Scientist: The target is ribonuclease HI from Bacteria candidate phyla: MKIVINFDGGCKNNPGPAAFAFKISFKEEFFTGGGFFKNSTNNRAEWSGLLYALREVQNRFTLKDLEIEIYSDSELVVKQLKRIYRVKDLELKKIFNEVNEILSQVKSFKIEHIPREENKECHKLVEEIFKREGF

The starting nanobody, numbered sequentially rather than by an antibody scheme, is: QVQLQESGGGLVQAGGSLRLSCKASGIIFRSYVMTWYRQAPGKERELVALIYAPGVWLTVDSVKGRFTISRDNVQNTVYLEMNNLKPEDTAVYYCNADNKARGLNYWGQGTQVTVSS

The predicted pose of the binder on its target:
């Protein structure tokens, strides 16, 4: 079964107030979600978008049957996930380890960088979350 | 004993608003993922929204922008704010508490929401 994940995150002042969003698409349906942190970073927020999307996929589906496509408009996150860049931040290492543990259980996955204009819905959700929190 | 008590359902006209509450007792509330499900007559129970922690949540497409889930870990209560209600939102709404690490899952009895045109 094919699952598509889009995600994004942003941070005011970096570090500072941060929000993340994700979209999980399957069989012509989709779920969206997100979150807010009072004090975080851009990188941690973006990774949180992926983490919570994968947690929800794990909760709803049998991982071994899934083919997951993951799209990000952040070259940094894509290169970190492909292990081209090292993850040194301790908080980010925890997220990275859980993401990789979940992905190790799926049938197959791919991770691709996409242009920003192809990730508009996640950008909109991040903005809506900041507005809701008064930023 | 674990209890999940839903409230706030009722009859409302299309375009109206309702706020559902679910008060939990007998659990360490903050360690549970709280979820709202709904079931319309003749249909299977479906996910509406869930909340992992204050500020970390998910909603399904059909309620995006209209429903907001929140939780109060002091009052041990999860809420569903429902705005711009449509007749297709008519269902029994169920509260669920899930702790996957401990293999624990609990359901409330449900509250009826009826949206008239």
């Amino acid at each position: 079964m094919k699952i598509v994940i889009n995600f994004d995150g942003g941070c005011k002042n970096n570090p500072g107030p941060a929000a993340f969003a994700f979209k999980i698409s399957f069989k012509e349906e989709f779920f969206t979600g997100g979150g807010f942190f009072k004090n975080s970073t851009n990188n941690r927020a973006e990774w949180s978008g992926l983490l919570y999307a994968l947690r929800e996929v794990q909760n709803r589906f049998t991982l071994k049957d899934l083919e997951i496509e993951i799209y990000s408009d952040s070259e940094l996150v894509v290169k970190q996930l492909k292990r081209i860049y090292r993850v040194k931040d301790l908080e980010l290492k925890k997220i990275f380890n859980e993401v990789n543990e979940i992905l190790s259980q799926v049938k197959s996955f791919k991770i691709e960088h996409i242009p920003r204009e192809e990730n508009k819905e996640c950008h909109k959700l991040v903005e809506e979350i900041f507005k809701r929190e008064g930023f | 004993q674990v209890q999940l008590q839903e409230s706030g359902g009722g009859l409302v006209q299309a375009g109206g608003s309702l706020r559902l509450s679910c008060k939990a007792s007998g659990i360490i509330f903050r360690s549970y993922v709280m979820t709202w499900y709904r079931q319309a007559p003749g249909k299977e129970r479906e996910l509406v929204a869930l909340i992992y922690a204050p500020g970390v949540w998910l909603t399904v497409d059909s309620v995006k922008g209209r429903f907001t889930i929140s939780r109060d870990n002091v009052q041990n209560t999860v809420y569903l704010e429902m705005n711009n209600l449509k007749p297709e939102d008519t269902a029994v709404y169920y509260c669920n508490a899930d702790n996957k690490a401990r293999g624990l899952n609990y359901w409330g009895q449900g509250t009826q929401v009826t949206v008239s045109s």

Colleague: Every structure and binding effect we discuss is a computational prediction, not a measurement.

Scientist: How would the binder fare with lysine 100 to arginine and arginine 102 to aspartate, both in CDR3?

Colleague: Far better, by prediction, so this variant becomes the template. The start has no reliable pose. Now Arg100 forms a salt bridge with the target's helical Glu56 and hydrogen-bonds and packs with its Asn59, despite the like charge of its Arg60 nearby. Asp102 makes no lasting contact.

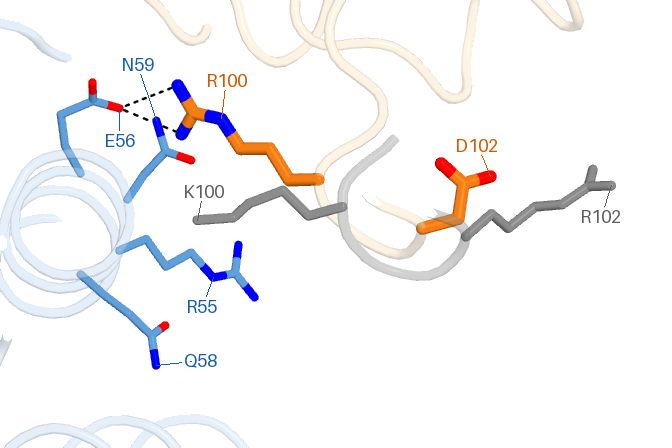
Lysine 100 to arginine and arginine 102 to aspartate near target Glu56 and Asn59, with old side chains gray, new ones orange and target residues blue. Here and below, any dashes link polar atoms that lie close in one sampled model; the text follows the consensus of the predictions, so the two can differ.

Scientist: Suppose I claim that valine 56 to threonine in CDR2, with aspartate 98 to glycine in CDR3, improves predicted binding. Do you agree?

Colleague: No, it is predicted to bind far worse, with no dependable pose. The template's Val56 rests against target Phe20, Gly35 and Tyr52, while its Asp98 only grazes Asn59. A hydroxyl may suit that greasy patch poorly, or glycine may loosen CDR3.

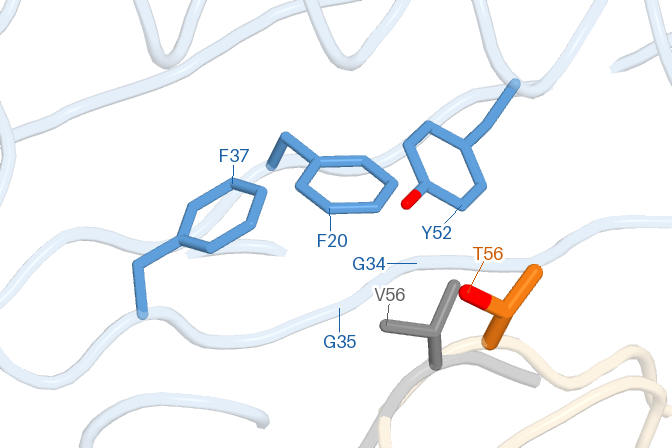
Valine 56 to threonine beside target Phe20, Gly35 and Tyr52.

Scientist: Does taking arginine 100 to lysine compromise recognition?

Colleague: Yes, severely, in the prediction. No convincing pose remains, so Asp102 alone is not enough. Lysine keeps the charge, but arginine's broad guanidinium group probably engages target Glu56 and Asn59 together more readily.

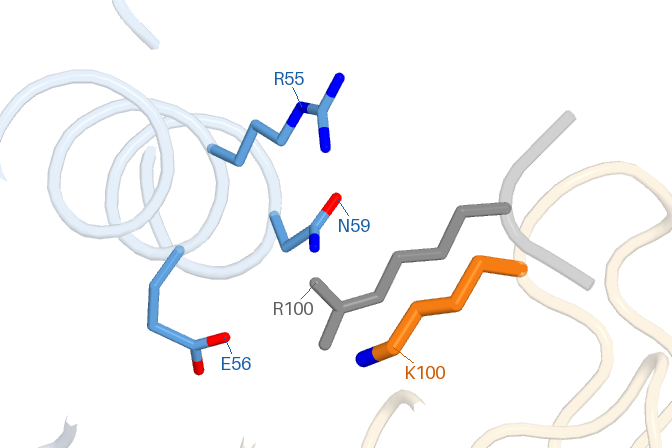
Arginine 100 to lysine near target Glu56 and Asn59.

Scientist: Is a variant with tyrosine 52 to serine and leucine 58 to phenylalanine, both in CDR2, worse than the template?

Colleague: Yes, predicted far worse, without a trustworthy pose. The binder's Tyr52 lies against the target's own Tyr52 and hydrogen-bonds to Glu56, while Leu58 nestles among target Phe22, Phe31 and Glu56. Serine may fall short, or phenylalanine may crowd the site.

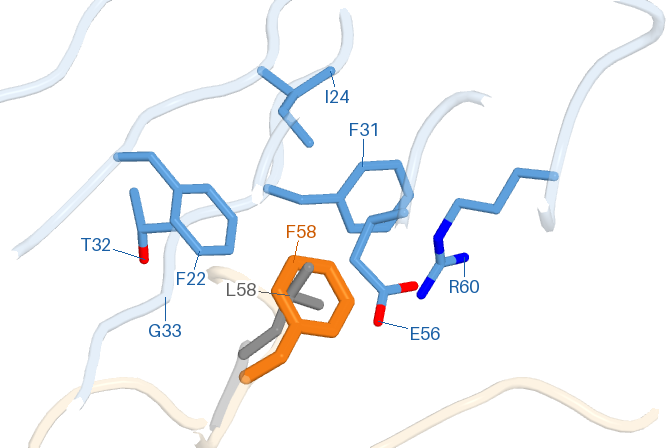
Leucine 58 to phenylalanine among target Phe22, Phe31 and Glu56.

Scientist: Tighter or looser with glycine 55 to glutamine and leucine 58 to tyrosine?

Colleague: Much looser, by prediction, and the pose is uncertain. The template's Gly55 makes a backbone hydrogen bond with target Phe36, which glutamine could disturb. Tyrosine also brings bulk and a hydroxyl into Leu58's largely hydrophobic niche. Either could be responsible.

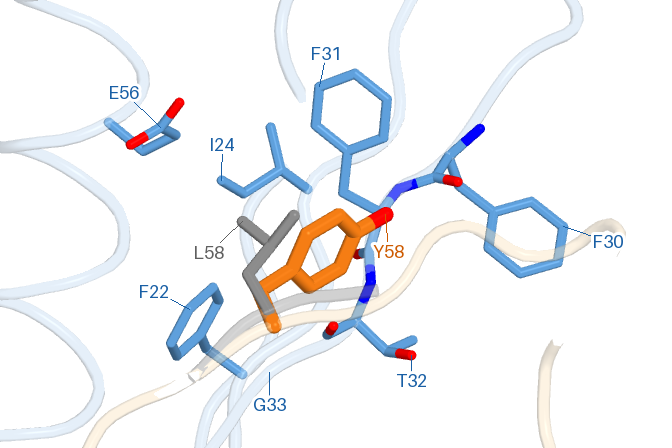
Leucine 58 to tyrosine, laid onto the template's pose, near target Phe22 and Phe31.

Scientist: What would tryptophan 57 to phenylalanine do in CDR2?

Colleague: That variant is predicted to bind better, and becomes the template. Both residues pair their backbone with Gly34 on a target strand and touch Gly33 and helical Ile129. Phenylalanine gives up target Leu125 but packs against Gly34, while the binder's Arg100 loses its hydrogen bond to Asn59. The smaller ring may sit more comfortably over the glycines, though the contacts don't clearly explain the gain.

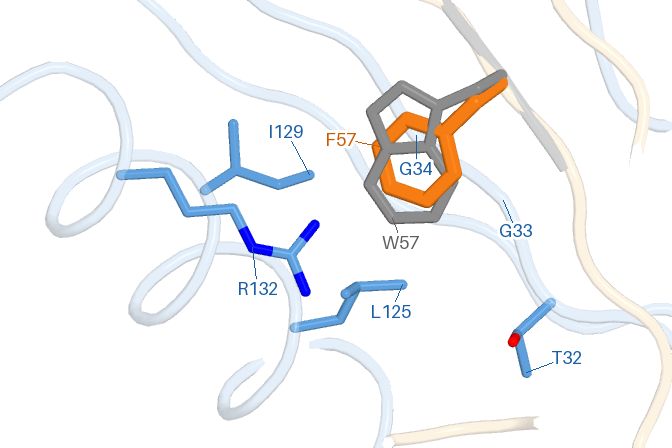
Tryptophan 57 to phenylalanine by target Gly33, Gly34, Leu125 and Ile129.

Scientist: Would you agree that leucine 58 to histidine with arginine 100 to glutamate is expected to make a better binder?

Colleague: No, the computed result is far worse, with no settled pose. Histidine is polar for a spot beside target Phe22 and Phe31, and glutamate would replace the salt bridge to target Glu56 with repulsion. Their effects can't be separated.

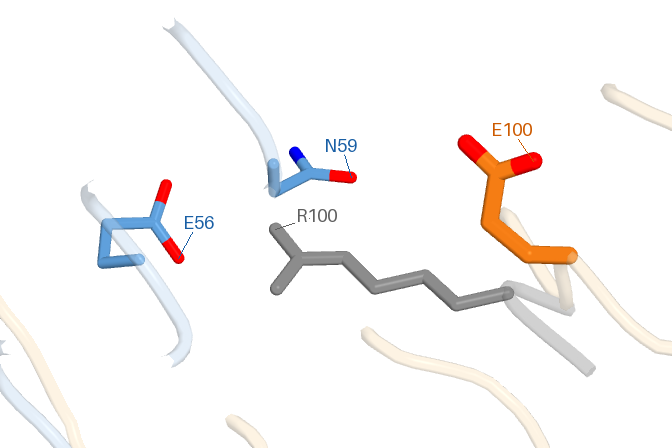
Arginine 100 to glutamate, laid onto the template's pose, near target Glu56 and Asn59.

Scientist: Does recognition suffer with leucine 58 to tryptophan, again alongside arginine 100 to glutamate?

Colleague: Yes, it is predicted to suffer greatly, and again no reliable pose emerges. Tryptophan may overfill Leu58's niche, but the charge reversal facing target Glu56 could explain both this result and the previous one.

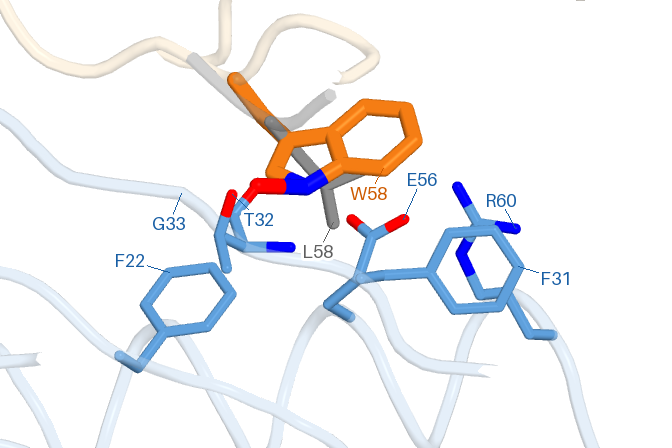
Leucine 58 to tryptophan near target Phe22, Phe31 and Glu56.

Scientist: Is aspartate 98 to arginine worse than the template?

Colleague: Yes, far worse in the model. Asp98 has no persistent target contact here. Arg98 gains a salt bridge to target Glu56 and a hydrogen bond and packing with Asn59, but the binder's Arg100 loses its hold on both. The arginines seem to compete for one site, though that hardly explains so large a drop.

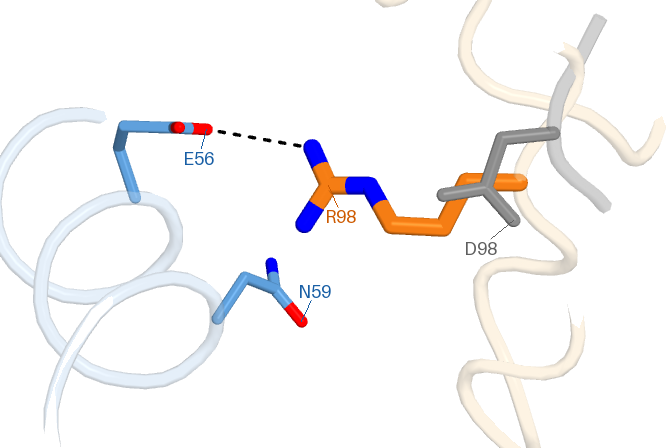
Aspartate 98 to arginine near target Glu56 and Asn59.

Scientist: Do proline 54 to asparagine and threonine 59 to valine, in CDR2, tighten or loosen predicted binding?

Colleague: They are predicted to tighten it greatly, giving a new template. Pro54 has no steady contact, whereas Asn54 hydrogen-bonds to target Tyr52. Val59 keeps threonine's backbone bond to target Thr32. The binder's Leu50 and Tyr52 now pack against Glu56, and its Asp61 bonds to the backbone of Phe30. The binder's Gly55 and Val56 lose contact with Phe36 and Gly35 respectively, so the loop seems to resettle.

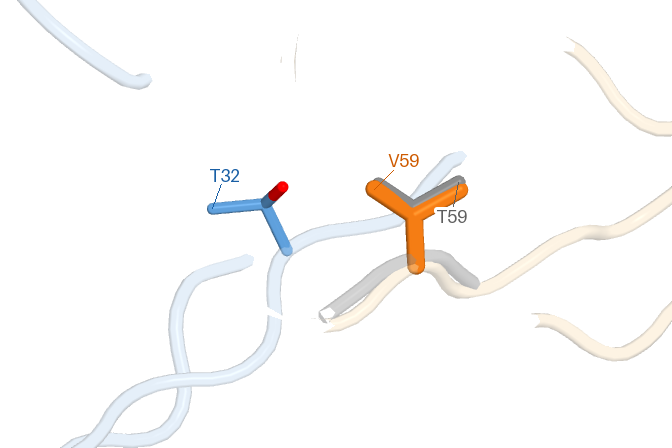
Threonine 59 to valine beside target Thr32.

Scientist: How would the binder do with valine 56 to alanine?

Colleague: It is expected to be on par, so the template stays. Alanine still touches target Tyr52 but loses Phe20 and Phe37, while the binder's Tyr37 gains a hydrogen bond to target Arg60. Valine's extra packing appears dispensable in this template.

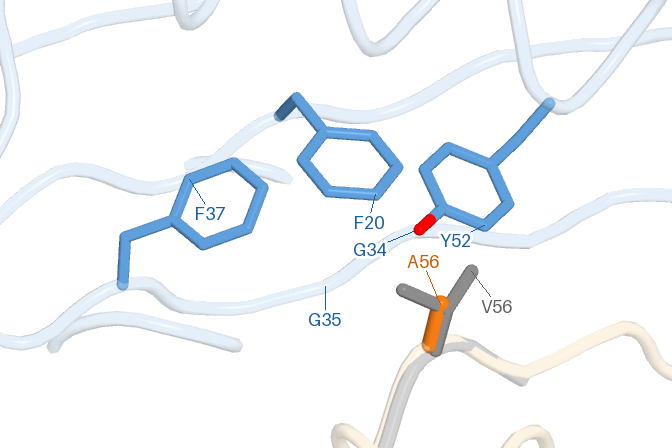
Valine 56 to alanine near target Phe20, Phe37 and Tyr52.

Scientist: Say I claim that a variant with phenylalanine 57 to tryptophan and valine 59 to threonine is predicted to bind better. Agreed?

Colleague: No, it is predicted to be about equal, and we keep the template. Trp57 regains target Leu125 and adds a hydrogen bond to Gly34's backbone, while Thr59 still pairs with Thr32. Since both reversions leave Asn54 in place, that residue probably supplies most of the earlier gain.

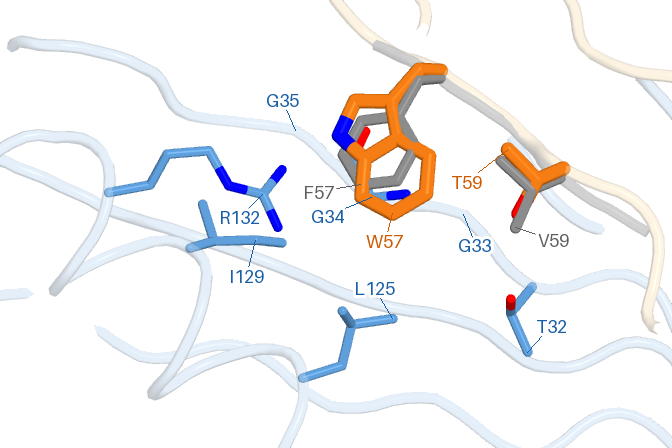
Phenylalanine 57 to tryptophan and valine 59 to threonine along target Thr32 to Gly35.

Scientist: Does glycine 55 to aspartate impair recognition?

Colleague: No, predicted recognition is essentially unchanged, as is the template. Either residue only brushes target Gly34, so there seems to be room for a side chain. The bond from binder Tyr37 to target Arg60 reappears without evident benefit.

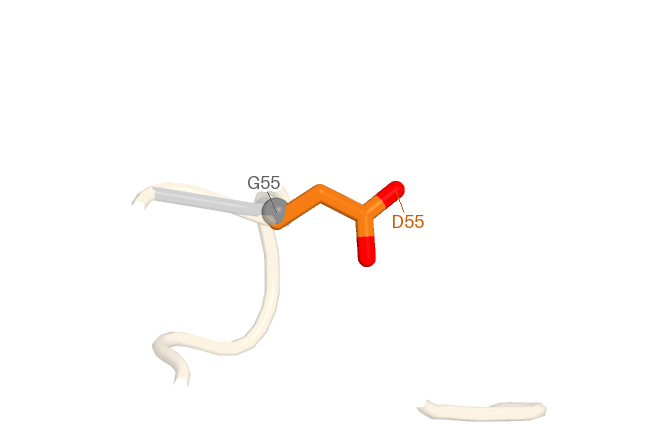
Glycine 55 to aspartate, with no target residue close enough to draw.

Scientist: Is predicted binding worse with asparagine 54 to arginine and phenylalanine 57 to leucine?

Colleague: Yes, it is expected to be worse. Arg54 trades the hydrogen bond to target Tyr52 for packing against Phe37. Leu57 keeps the backbone bond to Gly34 but loses the ring's packing on Gly33, Gly34 and Ile129. Either loss could matter, and binder Tyr37 bonding to Arg60 doesn't make up for them.

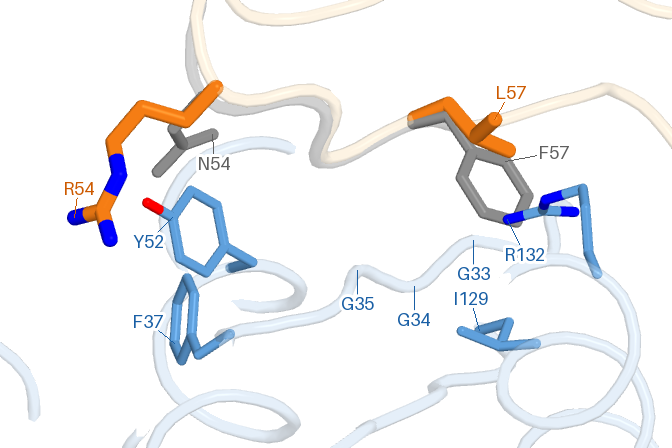
Asparagine 54 to arginine and phenylalanine 57 to leucine near target Gly34, Phe37, Tyr52 and Ile129.

Scientist: Tighter or looser with leucine 50 to methionine and tyrosine 52 to phenylalanine, in CDR2?

Colleague: Far looser, as modelled. Met50 packs against target Glu56 as leucine does, but Phe52 cannot hydrogen-bond to it, scarcely reaches it, and leaves target Tyr52. The binder also loses Leu47's packing on Arg60 and a hydrogen bond from Arg100 to Asn59. I suspect the missing hydroxyl, though methionine may contribute.

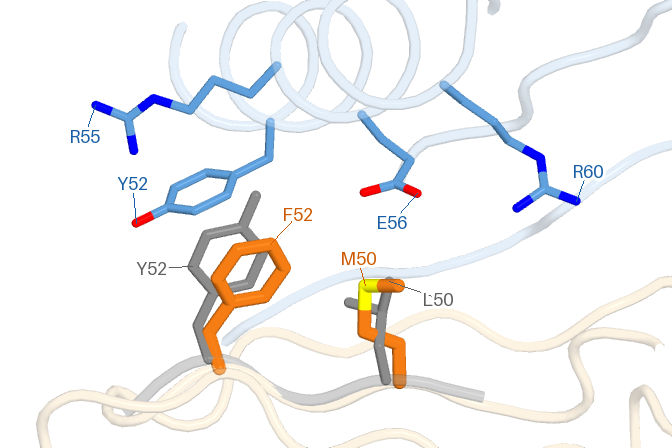
Leucine 50 to methionine and tyrosine 52 to phenylalanine near target Tyr52, Glu56 and Arg60.

Scientist: And with phenylalanine 57 to asparagine plus leucine 58 to phenylalanine?

Colleague: The prediction is far worse, with no credible pose. Asparagine lacks a ring to cover the target's Gly33 and Gly34, and phenylalanine may fit poorly where Leu58 meets target Phe22 and Phe31.

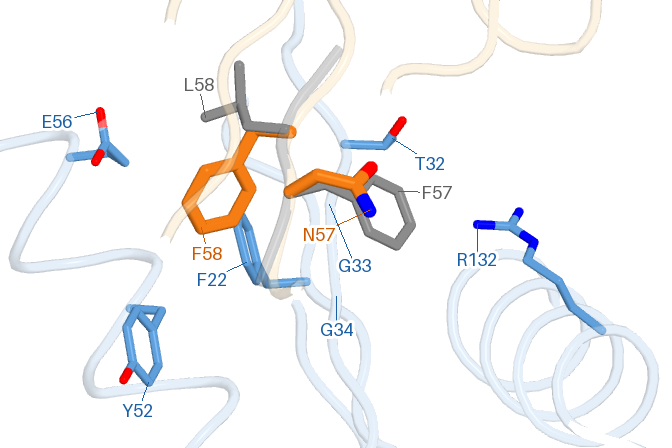
Phenylalanine 57 to asparagine and leucine 58 to phenylalanine, laid onto the template's pose, near target Phe22, Gly33 and Gly34.

Scientist: Which design comes out best overall?

Colleague: The one carrying Asn54, Phe57, Val59, Arg100 and Asp102. It has a confident modelled interface and is predicted to bind far better than the start: QVQLQESGGGLVQAGGSLRLSCKASGIIFRSYVMTWYRQAPGKERELVALIYANGVFLVVDSVKGRFTISRDNVQNTVYLEMNNLKPEDTAVYYCNADNRADGLNYWGQGTQVTVSS

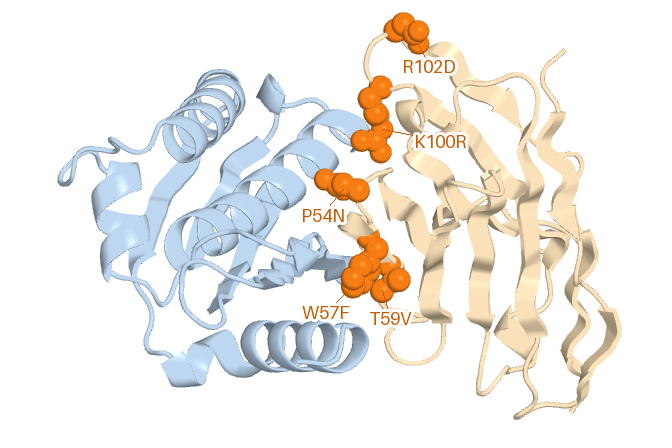
The final complex, with the target pale blue, the binder pale orange and side chains that differ from the start as orange spheres.

Scientist: So what does this target want from a binder?

Colleague: The predictions favor a binder that pairs with its strand and grips the neighboring helix. Binder residues 57, 59 and 61 make backbone bonds to target Gly34, Thr32 and Phe30. An aromatic ring suits position 57, and Leu58 fits against target Phe22 and Phe31. In the framework, Leu47 and Val60 also cover Phe31, and Lys64 forms a salt bridge with target Glu121.

On the helix, the predictions favor binder Arg100 and Tyr52 engaging target Glu56, and Asn54 bonding to target Tyr52. There is some latitude: glycine or aspartate at binder position 55, valine or alanine at 56, and valine or threonine at 59.

They argue against lysine at 100 and a competing arginine at 98. Glutamate at 100, loss of tyrosine at 52, non-aromatic residues at 57 and rings at 58 also look unfavorable, though each appears only alongside another mutation.